# A helical minibinder against a carbamoyl-phosphate synthase domain

The binder covers a cluster of strands and the neighbouring loops on a carbamoyl-phosphate synthase domain-containing protein from Actinotignum urinale. All structures and binding effects described here come from computer prediction, not from experiments.

Target sequence: MMPVDTALLILEDGTIFHGTPYAQRGRSSGVLCGTTAAFGYQELLTSQDVTGKIVLFTTPHIGNTGVLDLGEDSQYTAAGVIIRDPIARGSHYQKTGELEEALKNAGVVGIQQVDTRAIMRKIRDTPQTATILSGEDAHNYLVVHS

Starting binder, 67 residues: SEIASMIRILERALDAEDPEERARILEQFRSSHDPNYARQFAAAPDNKEAQRAMIRALKQEERILSQ

Predicted complex (target, then binder):
Amino acid sequence: MMPVDTALLILEDGTIFHGTPYAQRGRSSGVLCGTTAAFGYQELLTSQDVTGKIVLFTTPHIGNTGVLDLGEDSQYTAAGVIIRDPIARGSHYQKTGELEEALKNAGVVGIQQVDTRAIMRKIRDTPQTATILSGEDAHNYLVVHS
Amino acid sequence: SEIASMIRILERALDAEDPEERARILEQFRSSHDPNYARQFAAAPDNKEAQRAMIRALKQEERILSQ
């Protein structure tokens, strides 16, 4: 089998969603919170409202306007990020970087290529804590639980 | 385990009443544990509700990995 870079989102009720790594590989856990924001995602991901939460974007294409450098008193607060089809290169002329690279440099763990609509349906009525396992952590989990 | 160690240190920080002691515990955590959790905690140093939620999330992570 060709090595496939793998990520898992595991809900506290045991449901598992499969995707691929986005941003930083590793482990992160937090309460899932959904958002319909299509732009302003950098402001959200650095907001105190998402500190320690895994942010689920219901808009599939996030990253279109890139990112700006953060000020000295700003940092990414989100525990993790879930985007179905992130945009690799934004088109905004004032951007100073791309979303994925900024999140990776900040150590934010993420998952992409996952059915974000299905995830939203699972958590709509009952907020849940979830865990992202990405890369080697996902592989190790699958080996143990195969 | 690494996760259990993080939980213990964060619980000590949450229970510390002396701000200087809490800062010392968190600095030790930041320098020796997963930077992602340290970053999140540093973003909300006085938000005990968020800190308790982070501890609950780590406990769930431990359950997932140990099952």

The binder's helix 4 lies across the target strands carrying I10, R27 to S29, and T129 to L133. Helix 3 meets the target's S28 and S29, the loop from Q75 to A79, and A106. Each mutant is built on the current lead, the best design so far, and compared with it.

## Helix 3 and the far end of helix 4

For the N36W/I64W mutant, we'd expect binding to be far weaker than the starting design's. Originally, the binder's N36 hydrogen-bonds to target S28, and its I64 rests on target I10 and Y141. The model finds no reliable placement for the mutant, so its contacts are unknown. Crowding is plausible, but neither tryptophan can be singled out here.

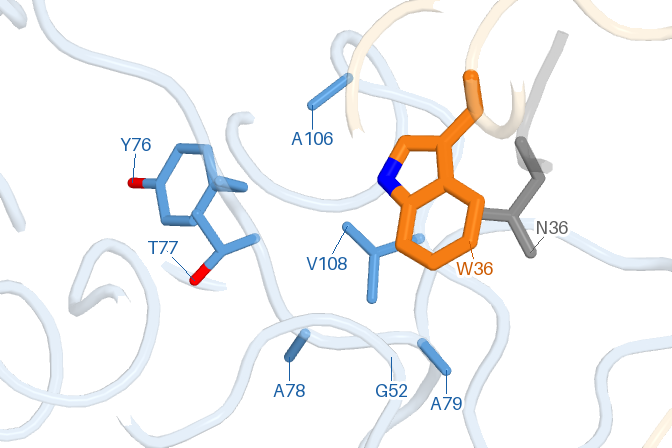
N36W, overlaid on the earlier design's pose near target Y76 to A79, A106 and V108, with the old side chain gray, the new one orange and target residues blue. These views use one predicted model apiece and draw its polar contacts as dashes; the discussion ignores those that don't recur across predictions.

Here's the takeaway for N36D alone: predicted binding deteriorates sharply. The hydrogen bond to target S28 disappears, and D36 only grazes target G107. The binder's Y37 also loses its bond to the backbone of target S29. Aspartate matches asparagine in size but is charged and cannot donate a hydrogen bond, which may suit it poorly to a site lined with backbone carbonyls.

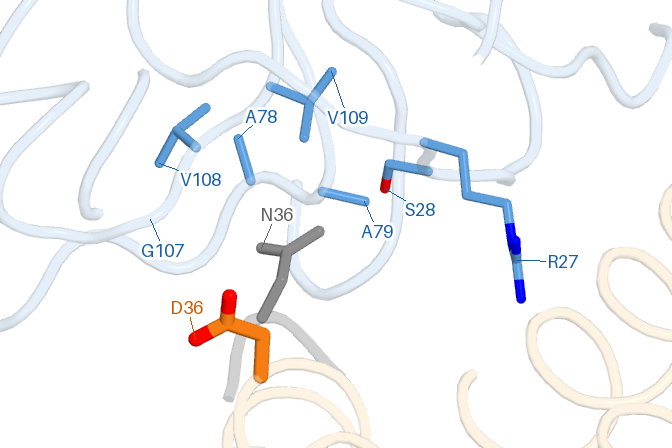
N36D beside target R27, S28, A79 and G107.

## Helix 4 across the strands

Due to Q60F, the modelled interaction is reinforced. The glutamine touches target E12 and T129, and the phenylalanine keeps these while extending to I10, L11 and A130. A flat, nonpolar ring probably covers this patch better than a flexible amide, outweighing the contacts that the binder's M54 and E61 give up. This mutant becomes the current lead.

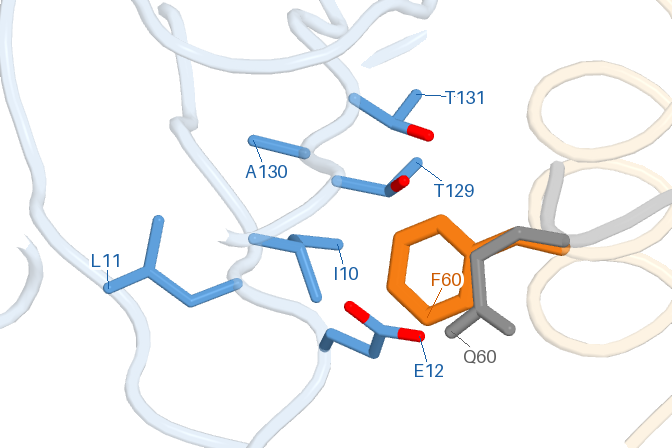
Q60F with target I10 to E12 and T129 to T131.

Predicted binding after E61M is about the same. The glutamate forms a salt bridge with target R27 and a hydrogen bond with S29. Methionine gives up both but lies against R27, S29 and T131, while the binder's E2 pairs with R27 and its I3 touches it. These gains may offset the lost polar bonds. The lead keeps E61.

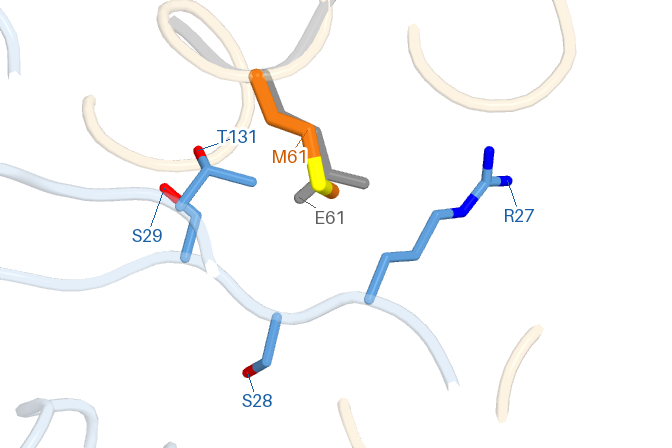
E61M beside target R27, S28, S29 and T131.

Per the model, A57S probably does not alter affinity for the target. Serine sits against target S29 just as alanine does, suggesting room for a small hydroxyl but little reward for it. A57 stays.

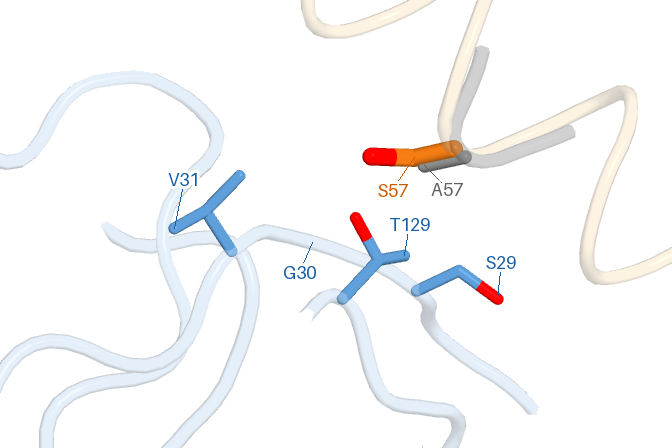
A57S near target S29, G30, V31 and T129.

The thing to know about R56Q is that it leaves the predicted interaction essentially alone. Neither side chain holds a lasting contact with the target, which may be why the charge is dispensable. The binder's F60 slips off target I10 and L11 while its M54 regains G52, with no clear net effect. R56 stays.

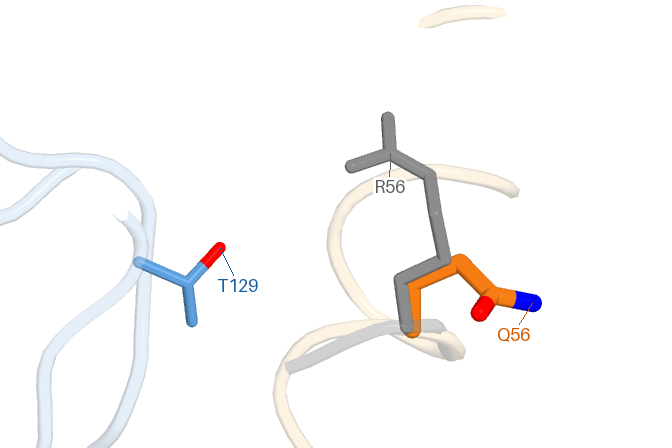
R56Q with target T129.

For the I64V mutant, we'd expect binding on par with the current lead's. In the lead, I64 touches target I10 and T131, whereas valine touches I10 and Y141. The smaller hydrophobic side chain seems sufficient to cover I10, although the binder's L65 leaves target L133. The replacement is not kept.

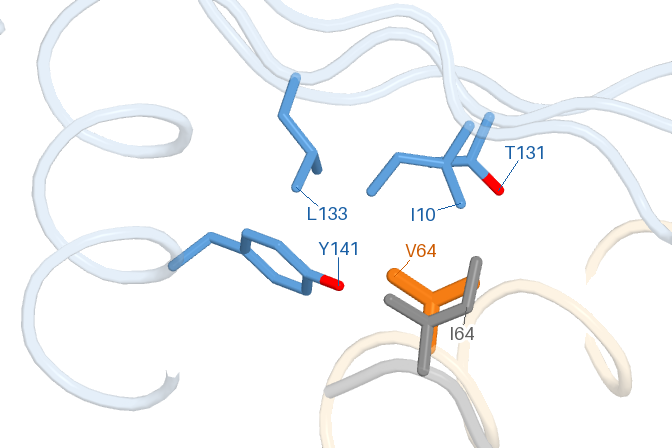
I64V among target I10, T131, L133 and Y141.

## Helix 3 and helix 1

Here's the takeaway for N36D, now alongside F60: predicted binding deteriorates. Again the bond to target S28 goes, and the aspartate merely brushes A106 and G107. This time the binder's R39 loses its bond to the backbone of target A78. Both backgrounds point to a charge left without a good partner.

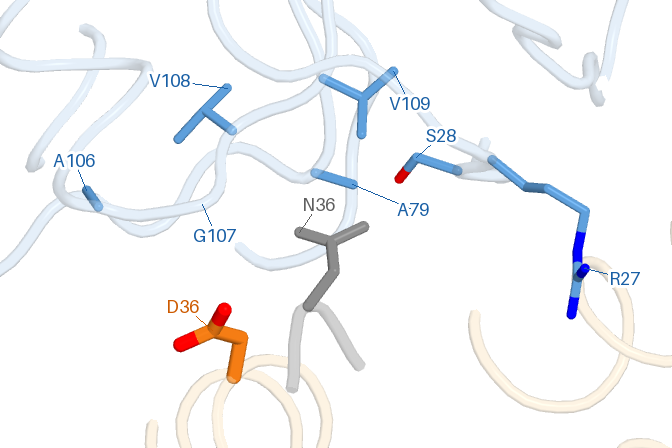
N36D near target S28, A79 and A106 to V109.

Due to I9T, in helix 1, the modelled interaction is largely undisturbed. Neither isoleucine nor threonine engages the target, so the added polarity probably has little to act on at the interface. The lead is unchanged.

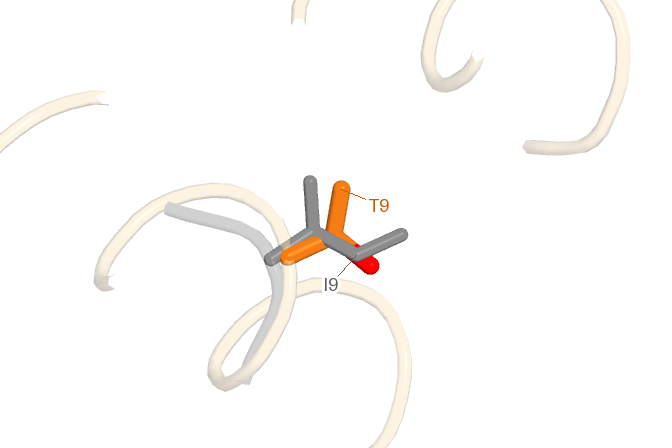
I9T, with no target residue close enough to be drawn.

## The surfaces around target R27 and I10

Predicted binding after E2R/F60W is weaker. The binder's E2, only marginally in touch with target R27 in the lead, becomes a positive charge close to that arginine. W60 keeps the phenylalanine's contacts and adds target T131. Repulsion is a reasonable suspect, but the tryptophan is not tested alone and may contribute.

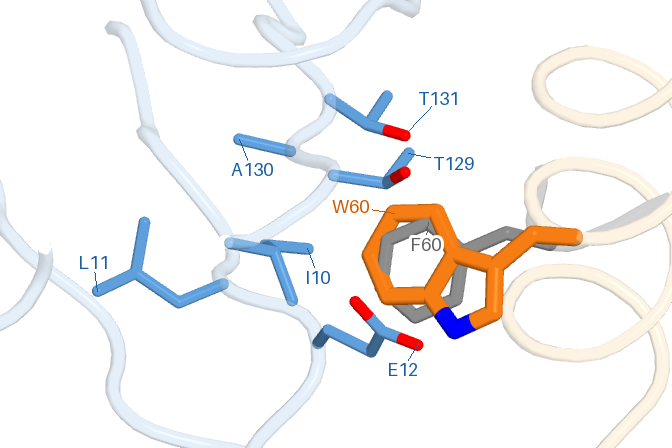
F60W with target I10 to E12 and T129 to T131.

Per the model, A57S/E61M probably does not alter affinity. S57 adds a backbone hydrogen bond with target S29, and M61 trades the glutamate's polar bonds for a snug fit along target R27 to S29 and T131. The binder's E2 again pairs with R27. Two individually neutral replacements remain neutral together, and neither is adopted.

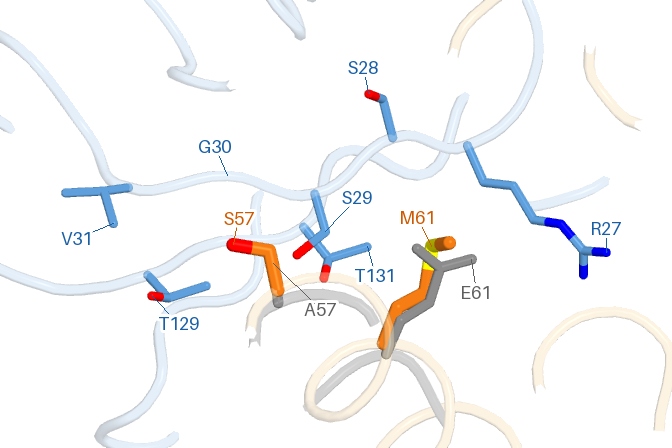
A57S/E61M near target R27 to V31, T129 and T131.

The thing to know about E61I is that it greatly weakens the predicted interaction. Isoleucine touches target S29 and T131 but loses the hydrogen bond to S29 and all contact with R27. The binder's L65 also leaves R27. Since methionine is tolerated, lost charge alone is an unlikely explanation. Glutamate and methionine are both long and flexible, whereas isoleucine branches near the backbone and apparently cannot reach the arginine.

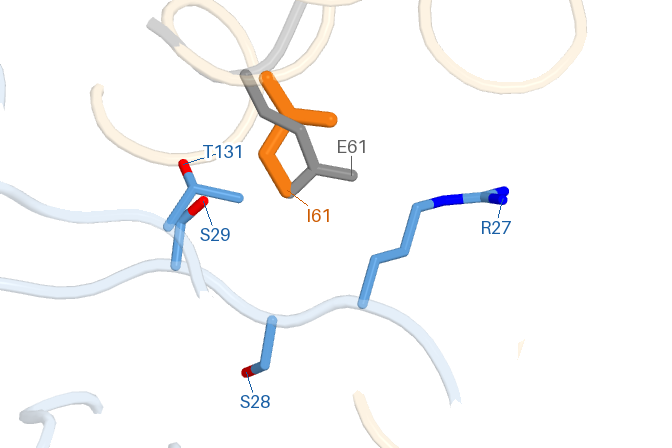
E61I beside target R27, S28, S29 and T131.

For the I64W mutant, we'd expect binding to be far weaker than the current lead's. Tryptophan touches target I10 and Y141 in place of I10 and T131, and the binder's L65 leaves target L133. The tolerated valine shows the same pattern, so these contacts do not explain the drop. The bulky ring may simply sit badly here, which would also fit the N36W/I64W result.

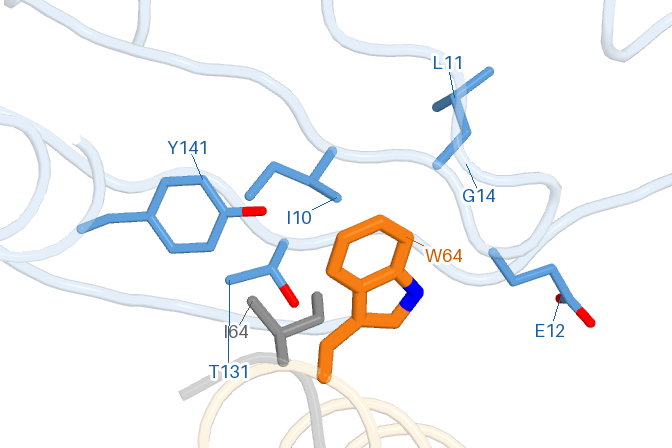
I64W near target I10 to E12, G14, T131 and Y141.

Here's the takeaway for N36I/F60Y: predicted binding deteriorates severely. I36 loses the bond to target S28 and only skims Y76 to A78 and A106 to V108. Y60 hydrogen-bonds to the target backbone from I10 to E12, but its close packing shrinks to E12, T129 and A130. The binder's Y37 and R39 also lose bonds to the target backbone. Helix 3 may be unsettled by a nonpolar residue, though the two effects cannot be separated.

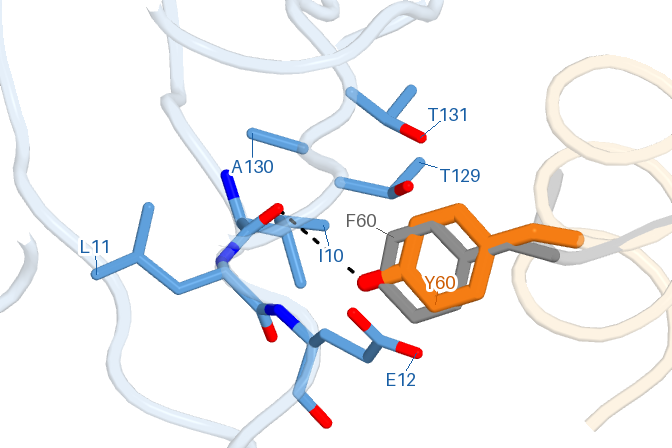
F60Y with target I10 to E12 and T129 to T131.

Due to A57L/F60V, the modelled interaction is heavily undermined. Leucine extends the alanine's contact with target S29 to G30, while valine retains only E12 and T129 of the ring's footprint. In helix 3, hydrogen bonds rearrange, with those to target S28, S29 and Y76 lost. Crowding at binder position 57, poorer coverage at 60, or both could be responsible.

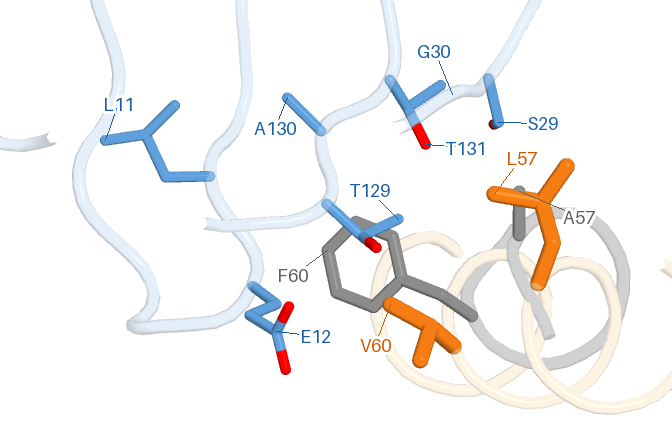
A57L/F60V near target L11, E12, S29, G30 and T129 to T131.

Predicted binding after A57E is much weaker. Glutamate presses against target S29 and G30 with no salt bridge, and the binder's F60 loses target I10 and L11. R56Q loses those same contacts harmlessly, so the likelier cause is a long, charged side chain in a space suited to alanine or serine.

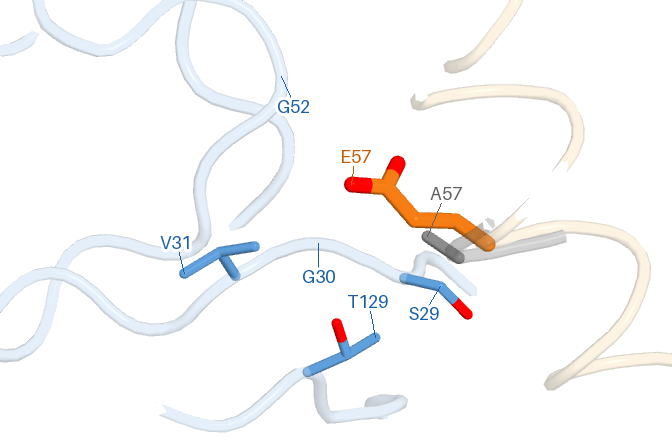
A57E near target S29 to V31, G52 and T129.

## The target's backbone along helices 3 and 4

Per the model, N36Q/Q40N probably boosts affinity for the target. The longer Q36 exchanges the bond to target S28 for one to the backbone of G107. The shorter N40 moves from target A79 to rest on T77 and hydrogen-bond to its backbone. The binder's Y37 switches from the backbone of target S29 to that of R27, E2 pairs with R27, and R39 gains Q75 while releasing A78.

The new amide lengths seem to match the loops better, though neither replacement can take the credit alone. Evidently the S28 bond is not essential, perhaps provided another takes its place. This mutant becomes the current lead.

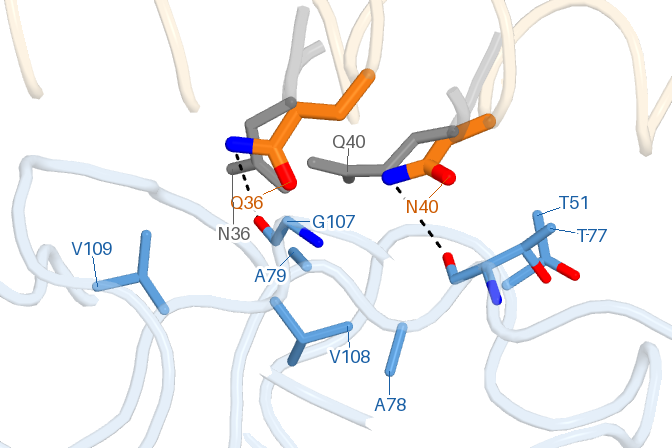
N36Q/Q40N near target T51, T77 to A79 and G107 to V109.

The thing to know about Y37W is that it weakens the predicted interaction. Tyrosine hydrogen-bonds to the backbone of target R27, whereas tryptophan only brushes S29. The binder's E2 loses its salt bridge, and its R39 loses the bond to target Y76. The tyrosine hydroxyl probably supplies an anchor that the larger ring cannot reproduce.

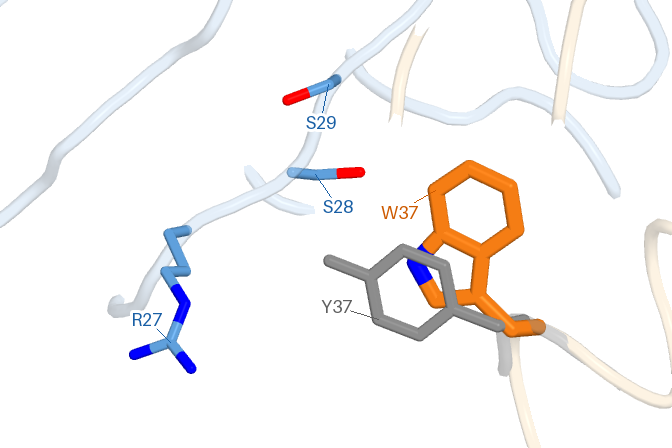
Y37W beside target R27, S28 and S29.

For the A57S mutant of this lead, we'd expect binding to be about equal to the lead's. Both side chains lie against target S29 and G30, again suggesting that either small residue fits. Alanine is retained.

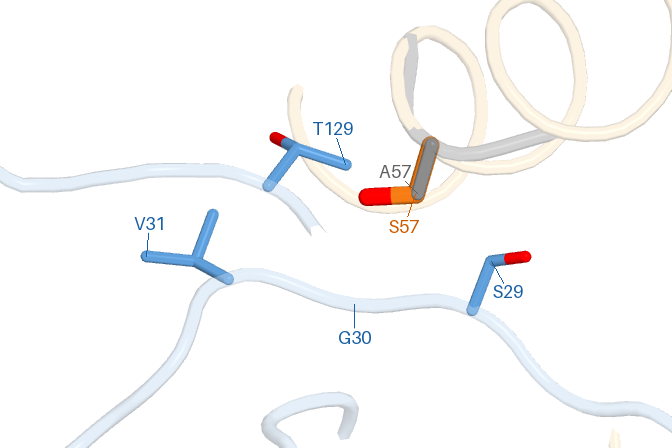
A57S with target S29, G30, V31 and T129.

## What the target wants from a binder

The best design overall carries N36Q/Q40N/Q60F. It is predicted to bind far better than the start, and the model places its interface with confidence.

Final binder: SEIASMIRILERALDAEDPEERARILEQFRSSHDPQYARNFAAAPDNKEAQRAMIRALKFEERILSQ

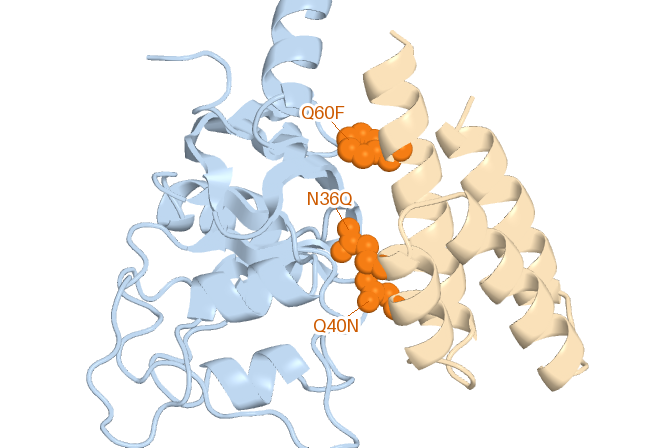
The whole final complex, with the target pale blue, the binder pale orange and the side chains that differ from the start as orange spheres.

On helix 4, the predictions favor phenylalanine at binder position 60, covering target I10 to E12 and T129 to T131. Position 64 suits a modest hydrophobic residue, isoleucine or valine, over target I10. Position 61 does best with a long, flexible side chain that reaches target R27, either glutamate or methionine, and position 57 with alanine or serine against S29 and G30.

On helix 3, they favor hydrogen bonds to the target's backbone: the pair Q36 and N40 to G107 and T77, Y37 to R27, and R39, never varied, to Y76 and A106. Binder positions 9 and 56 make no lasting contact and tolerate the replacements tried.

The predictions argue against aspartate at 36, tryptophan at 37 or 64, glutamate at 57 and isoleucine at 61. A positive charge near target R27, large hydrophobic residues at 36 or 57, and other residues at 60 are also suspect, though that evidence comes only from double mutants.